# Mutating a helical minibinder against RteC

Target, the RteC protein from Bacteroidales (possibly a single domain of it): MFLEVELALINKQMEYPKFFTFSAKTWKSILYLDLDKINYVDIMEIISSLFYLGCITTFDGKAIPLSQLAKGFERLFNFKFSDIYKKEEEVIKRRPMKLTGFLDRLREAIKRKSKDDGFQS

Starting binder, 68 residues: SEERERLRKLLVGLTKLTDEVEELMIENAGDPEKLAKYKRIFEAILAEMVEIEKPRHAAIAAELAAAQ

The predicted pose of the binder on its target:
Amino acid sequence: MFLEVELALINKQMEYPKFFTFSAKTWKSILYLDLDKINYVDIMEIISSLFYLGCITTFDGKAIPLSQLAKGFERLFNFKFSDIYKKEEEVIKRRPMKLTGFLDRLREAIKRKSKDDGFQS
Amino acid sequence: SEERERLRKLLVGLTKLTDEVEELMIENAGDPEKLAKYKRIFEAILAEMVEIEKPRHAAIAAELAAAQ
């Protein structure tokens, strides 16, 4: 199934090399992850939760695969997962007490800010 | 399991293919006919990947249940 599409793309590259030599002039984010404070499993926890919730779609509302969400985060924070799907499996297989550990940290950070600014009693 | 790993490798390969199709969409942004063609191919690959995720997650769940 997919070999035919791959061969067609390779053939296009050989026929029109001028079109395929243009690349790389892309927007680059100034954002990076502080790996002393978080790790890639923490980020994958966020990505996976958005994916399972089904709240991220194309403009016309179609579901997207996990890798599209992951690529968005990779581009925003200038890093690469070595294997997106293995990293997702690391999240799912965590023990129940740690399953949503990073999300819990995020929730507490919001609560603390709200309390410190006087919006909560 | 062999099925979970097969599906993962398939998704990795499809992910690489989406990268190549995206480059074609960028390179042909000024040609409405080619852009529409590559967009349809891109969307078809994404739809397939969405459908592959379902049995992959079922395979993960089966492995976790068997480990209990």

The site on the target was mostly helical. It offered nonpolar surface at Phe51, Pro65 and Tyr85, polar groups at Ser67 and Gln68, positive charge at Lys62, Lys71 and Lys93, and negative charge at Asp83, Glu88 and Glu89. The binder lay against it with two helices joined by a loop.

All structures and outcomes here were computed, with no binding measurement behind them. A script chose each variant's mutations and applied them to the working design, the best binder up to that point.

## 1. Glu20Gln and Glu48Val

Relative to the starting design, Glu20Gln with Glu48Val was predicted to make a far poorer binder. Neither binder glutamate had touched the target consistently, yet the variant could not be placed reliably. Contacts did not explain this, though the lost charge or valine's weak helix preference may have mattered. The starting sequence remained the working design.

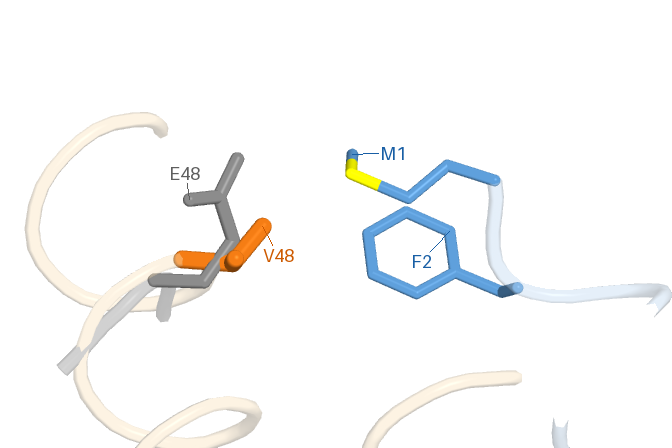
Glu48Val, overlaid on the earlier pose near target Met1 and Phe2, with the old side chain gray, the new one orange and target residues blue. Throughout, dashed lines are the polar contacts of just the one model drawn; the text counts only contacts that most of the models share.

## 2. Leu10Phe and Leu46Ile

Leu10Phe with Leu46Ile was computed to be a severe impairment. Binder Leu10 had no regular target partner, while Leu46 had rested against target Pro65 and Gln68. Isoleucine branches closer to the backbone and might have fitted poorly there, but without a trustworthy pose the cause stayed open. Both mutations were dropped.

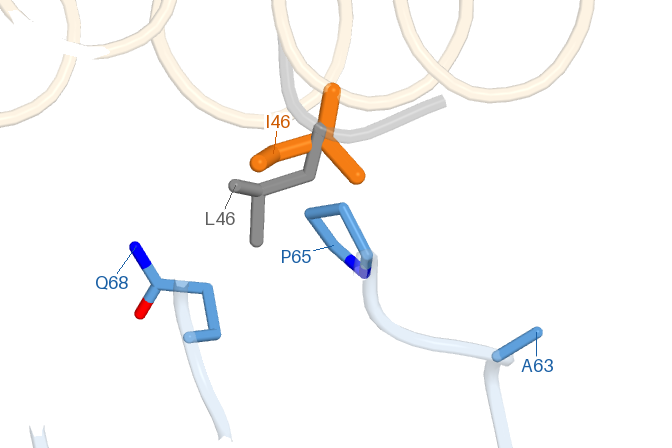
Leu46Ile, overlaid on the earlier pose beside target Ala63, Pro65 and Gln68.

## 3. Thr15Ser and Leu64Ile

The Thr15Ser, Leu64Ile variant was expected to bind more tightly than the working design, and replaced it. Binder Thr15 had hydrogen-bonded to target Ser67; Ser15 instead made a backbone hydrogen bond with target Lys71. Binder Ile64 lay against target Lys93, as leucine had. The binder shifted, bringing its Val12 onto target Tyr85 and its Glu23 into a salt bridge with target Lys25. That repositioning may have supplied the gain.

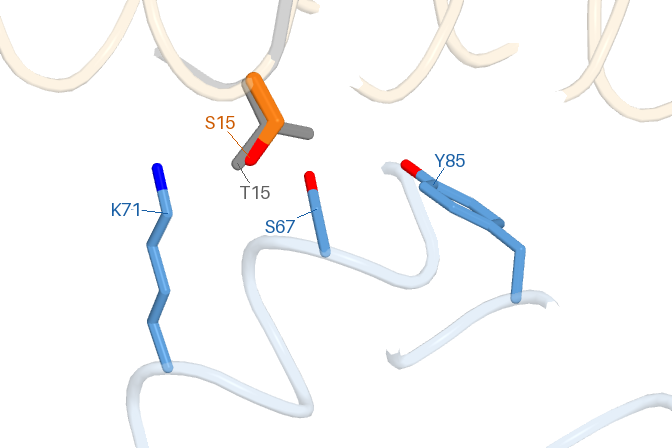
Thr15Ser with target Ser67, Lys71 and Tyr85.

## 4. Ser15Tyr and Ile64Gln

Against the working design, Ser15Tyr with Ile64Gln gave a much weaker predicted binder. Binder Tyr15 leaned on target Ser67 and Lys71 without serine's hydrogen bond, and polar Gln64 let go of target Lys93. As the pose moved, binder Glu22 paired with target Lys71, but binder Thr18 lost its hydrogen bond to that lysine. Either bulk at 15 or lost packing at 64 could have been responsible. Neither mutation was kept.

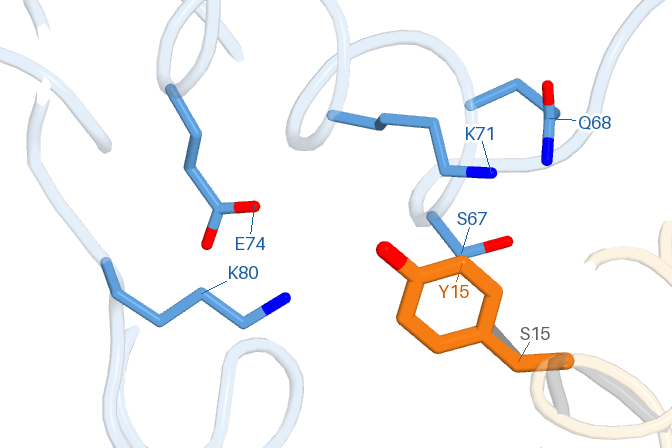
Ser15Tyr near target Ser67, Gln68 and Lys71, with the old binder overlaid on the new pose.

## 5. Leu46Asn and Arg56Tyr

Leu46Asn with Arg56Tyr was a predicted improvement, and both were carried forward. Binder Asn46 still lay against target Pro65 and Gln68. Binder Tyr56 gave up arginine's salt bridges to target Glu88 and Glu89 but preserved the packing and backbone hydrogen bond with target Tyr85. In the adjusted pose, binder Thr18 hydrogen-bonded to target Gln68, Glu22 paired with target Arg75, and Met49 reached target Tyr85. Exposed salt bridges compete with water, which may explain why these could be spared.

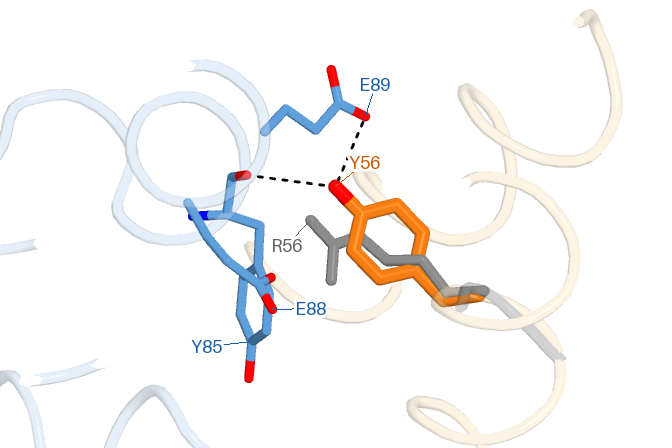
Arg56Tyr with target Tyr85, Glu88 and Glu89, the old binder overlaid on the new pose.

## 6. Leu11Ile and Glu27Val

The Leu11Ile, Glu27Val variant was expected to bind less tightly and was set aside. Binder Ile11 kept leucine's contact with target Tyr85, while Val27 lost glutamate's faint touch on target Thr21. Binder Met49 left target Tyr85, and binder Arg8 came near the like-charged target Lys86. Both new side chains were beta-branched, which may have strained the first helix.

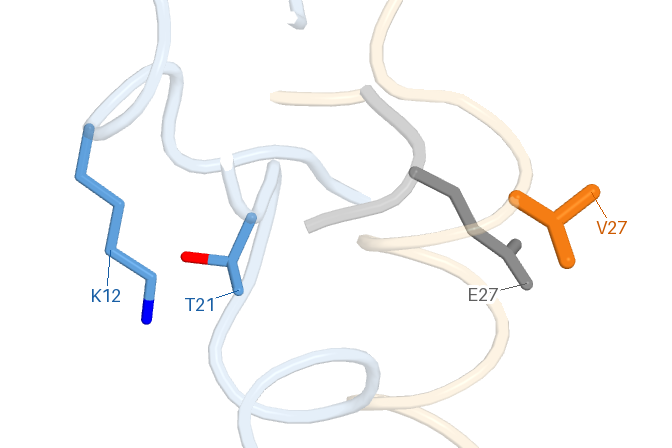
Glu27Val near target Lys12 and Thr21.

## 7. Lys34Asn and Glu53Val

Compared with the working design, Lys34Asn with Glu53Val made a poorer binder in the model, so neither was retained. Binder position 34 had no lasting target contact in either form. Binder Glu53 had packed against target Pro65, Leu66 and Tyr85, hydrogen-bonding to the Leu66 backbone and to Tyr85. Valine, short and nonpolar, met only target Phe51. Losing that polar anchor was the likelier cause.

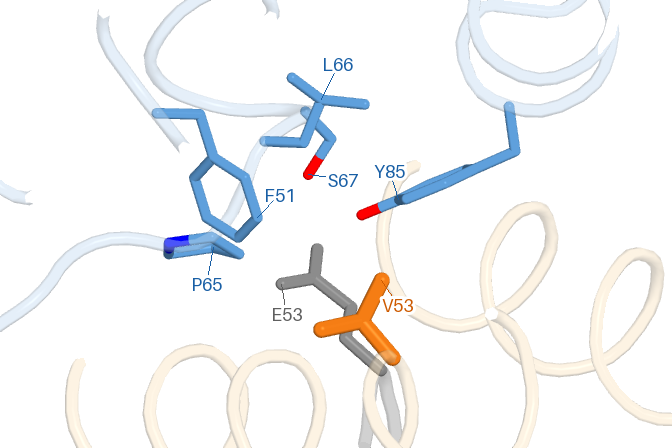
Glu53Val among target Phe51, Pro65, Leu66 and Tyr85.

## 8. Phe42Met and Tyr56His

Phe42Met with Tyr56His registered as a computed impairment, and the working design stood. Binder Phe42 had rested on target Gln68, which methionine only grazed. Binder His56 still touched target Tyr85 but traded the hydrogen bond to its backbone for one to target Glu89. Binder His57 also lost its packing against target Glu88. The smaller replacements may have covered the surface less well.

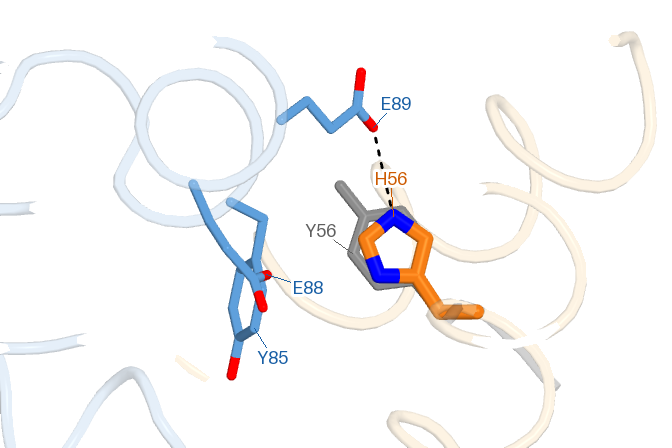
Tyr56His with target Tyr85, Glu88 and Glu89.

## 9. Val12Asn and Ser15Thr

The Val12Asn, Ser15Thr variant was predicted to bind more tightly and became the working design. Binder Val12 had only brushed target Asp83 and Tyr85, whereas asparagine's amide hydrogen-bonded to Asp83. Restoring binder Thr15 exchanged serine's hydrogen bonds with target Lys71 for packing and a hydrogen bond at target Ser67. Binder Glu22 switched from target Arg75 to Lys71. Giving Asp83 a polar partner plausibly helped, although the two mutations were not separated.

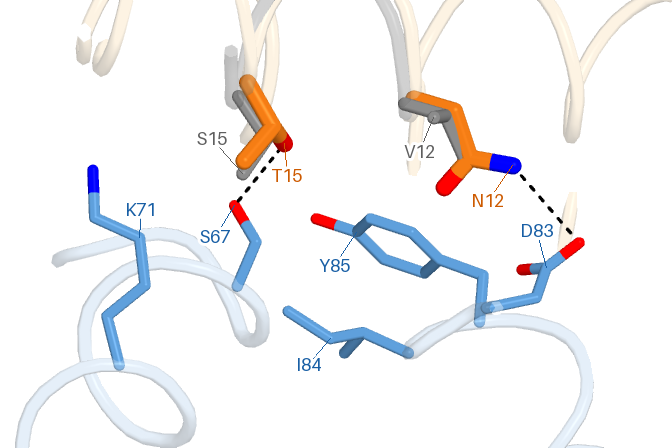
Val12Asn and Ser15Thr with target Ser67, Lys71, Asp83 and Tyr85.

## 10. Thr15Trp and Thr18Ser

Relative to the working design, Thr15Trp with Thr18Ser yielded a far poorer predicted binder. Binder Trp15 spread over target Ser67, Phe81 and Ile84 but lost the hydrogen bond to Ser67. Binder Ser18 scarcely reached target Gln68 and Lys71, both hydrogen-bond partners of Thr18. As with tyrosine, a large ring at 15 came with a shifted pose, and added packing apparently could not replace the polar contacts. Both threonines stayed.

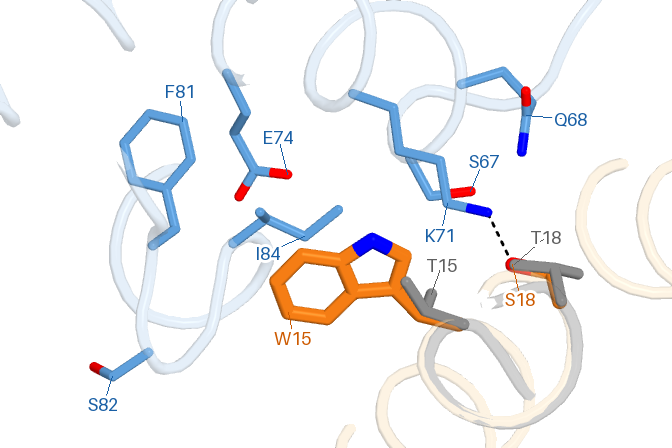
Thr15Trp and Thr18Ser near target Ser67, Gln68, Lys71, Phe81 and Ile84, with the old binder overlaid on the new pose.

## 11. Phe42Gln and Met49Tyr

For Phe42Gln with Met49Tyr, the prediction was a large impairment. Binder Gln42 lost most of phenylalanine's contact with target Gln68. Binder Tyr49 kept methionine's contact with target Pro65, reached Tyr85 and hydrogen-bonded to Ser67. Meanwhile, binder Thr15 lost target Ser67, and binder Thr18 lost its hydrogen bond to target Gln68. The tyrosine seemed to gain its contacts at the first helix's expense. The variant was discarded.

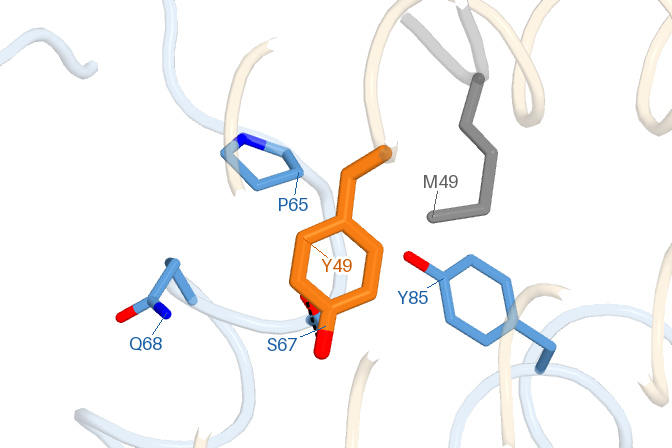
Met49Tyr with target Pro65, Ser67, Gln68 and Tyr85.

## 12. Ala29Ser and Lys34Leu

The Ala29Ser, Lys34Leu variant was expected to bind about as well as the working design, which was retained. In the binder's loop, Ala29 had touched target Phe22, while serine just skimmed target Thr21. Binder position 34 again found no stable partner. The loop contact probably contributed little.

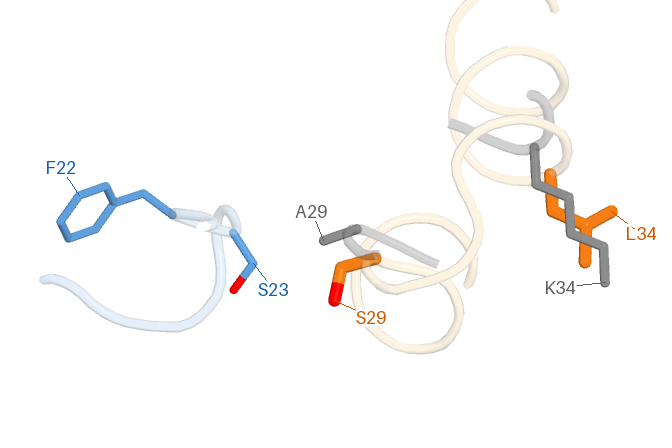
Ala29Ser and Lys34Leu, with target Phe22 and Ser23.

## 13. Arg8Lys and Tyr56His

Against the working design, Arg8Lys with Tyr56His was modelled as a much poorer binder and was not adopted. Binder Lys8 still lay on target Tyr85 and Lys86 but missed arginine's salt bridge to Asp83. Binder His56 again touched target Tyr85 without hydrogen-bonding to its backbone. Lysine preserved the charge, so arginine's reach and broad guanidinium group may have mattered, though histidine could have shared the blame.

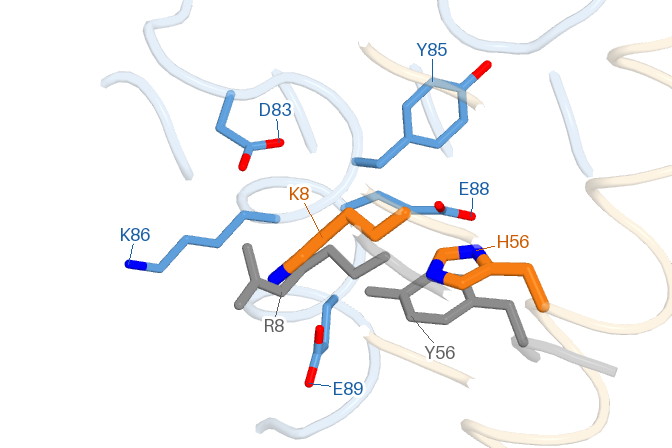
Arg8Lys and Tyr56His with target Asp83, Tyr85, Lys86 and Glu89.

## 14. Asp19Trp and Glu53Trp

Asp19Trp with Glu53Trp amounted to a major predicted impairment. Binder Trp19 replaced a salt bridge to target Lys71 with packing alone, and binder Thr18 lost its hydrogen bond to that lysine. Binder Trp53 contacted target Phe51, Tyr52 and Tyr85 and hydrogen-bonded to Glu88, but gave up glutamate's hydrogen bonds to Leu66 and Tyr85. The rings were apparently poor substitutes for well-placed carboxylates, and both were dropped.

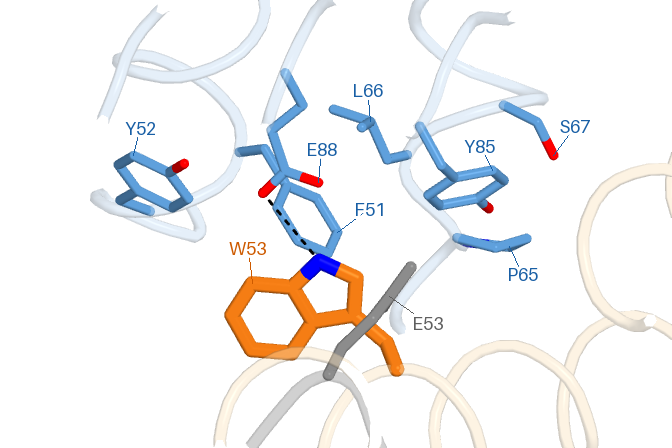
Glu53Trp among target Phe51, Tyr52, Leu66, Tyr85 and Glu88.

## 15. Thr18Ser and Glu53Asp

The Thr18Ser, Glu53Asp variant was expected to bind far less tightly, leaving the working design unchanged. Binder Ser18 held its hydrogen bond to target Gln68 but not to Lys71, and binder Asn46 lost its own to Gln68. Binder Asp53, like valine, met only target Phe51. Aspartate has glutamate's charge but is one carbon shorter, suggesting that reaching target Leu66 and Tyr85 took length as well as polarity.

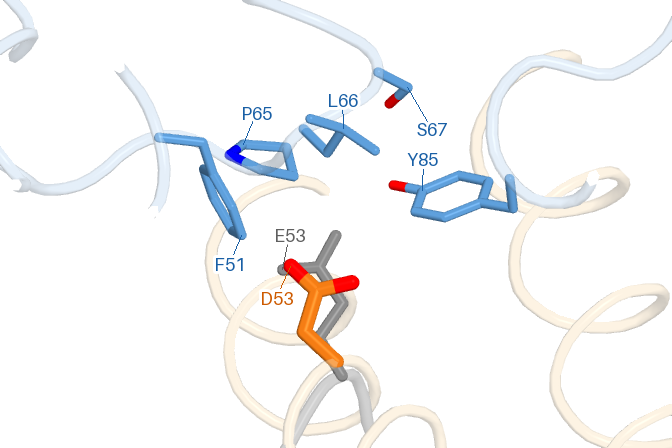
Glu53Asp with target Phe51, Pro65, Leu66 and Tyr85.

## 16. Ile26Gln and Ala29Pro

Relative to the working design, Ile26Gln with Ala29Pro made a roughly equivalent predicted binder and was not carried forward. Binder Gln26 lay against target Lys25, as isoleucine had. Binder Pro29 left target Phe22 and lightly touched Ser23. This edge of the interface again appeared tolerant.

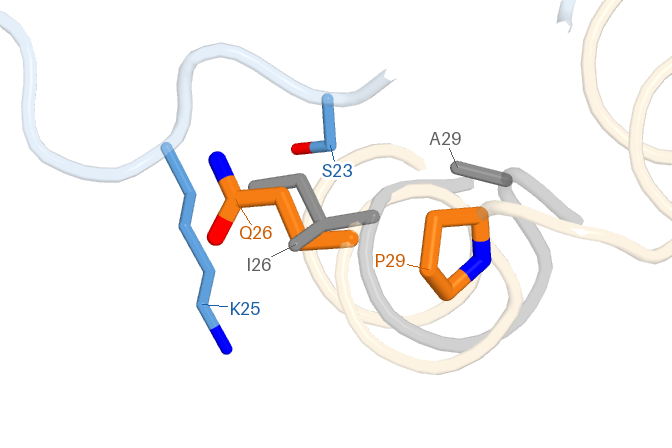
Ile26Gln and Ala29Pro near target Ser23 and Lys25, with the old binder overlaid on the new pose.

## 17. Glu23Gln and Ile60Leu

Glu23Gln with Ile60Leu was a probable wash in the prediction, so the working design stayed. Binder position 23 had no persistent target contact before or after. Binder Leu60 kept target Glu89 and Ile92 but lost Lys93, while binder Tyr56 picked up target Glu89 and binder Ile64 reached target Ile92. The packing seemed simply to redistribute.

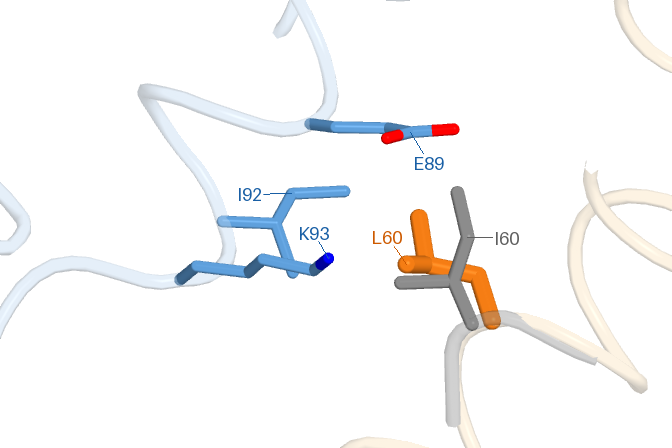
Ile60Leu with target Glu89, Ile92 and Lys93.

## 18. Asn12Val and Tyr56Arg

The Asn12Val, Tyr56Arg variant was expected to bind less tightly and was not kept. Both mutations restored starting residues. Binder Val12 lost the hydrogen bond to target Asp83. Binder Arg56 preserved the contacts with target Tyr85 and regained salt bridges to Glu88 and Glu89, while binder Arg8 moved near the like-charged target Lys86. The salt bridges evidently did not offset the losses, though neither reversion was tested alone.

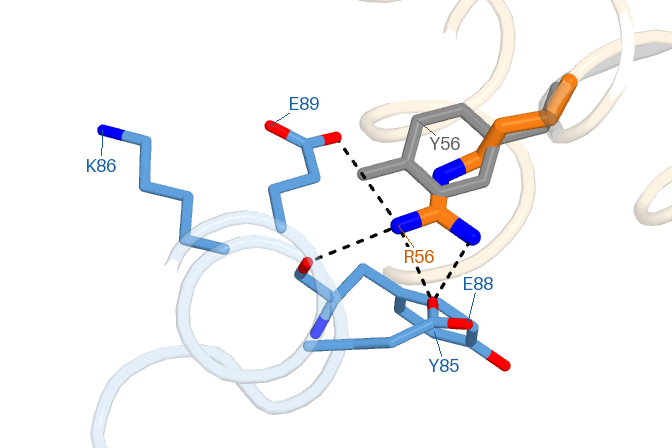
Tyr56Arg with target Tyr85, Lys86, Glu88 and Glu89.

## The final design

Variant 9 was the best overall, with a confidently modelled interface and far better predicted binding than the start. It carried Val12Asn, Leu46Asn, Arg56Tyr and Leu64Ile, with position 15 back at threonine.

Final binder: SEERERLRKLLNGLTKLTDEVEELMIENAGDPEKLAKYKRIFEAINAEMVEIEKPYHAAIAAEIAAAQ

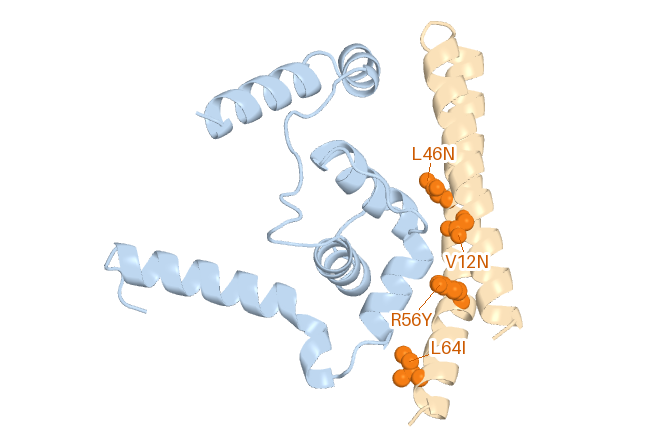
The final complex, with the target pale blue, the binder pale orange and side chains that differ from the start as orange spheres.

## What this target wants from a binder

Mutations always came in pairs, so these preferences are inferences. The predictions favored surrounding target Tyr85 with binder Arg8, Leu11, Glu53 and Tyr56. Position 53 was best served by a long carboxylate reaching the target's Leu66 backbone and Tyr85, and position 56 by tyrosine. Target Asp83 suited arginine at binder position 8 and a hydrogen-bond donor at 12.

Along target Ser67, Gln68 and Lys71, the models favored a small hydroxyl side chain at binder position 15, threonine at 18 and acids at 19 and 22. Binder Phe42, Asn46 and Met49 covered target Pro65 and Gln68, while aliphatic residues at 60 and 64 suited the surface around target Ile92 and Lys93. Binder positions 26 and 29 appeared forgiving.

The predictions argued against large rings at binder positions 15, 19, 49 and 53, shorter side chains at 18 and 53, and histidine at 56. Extra packing was generally a poor trade when it displaced the hydrogen bonds already holding the helices against the target.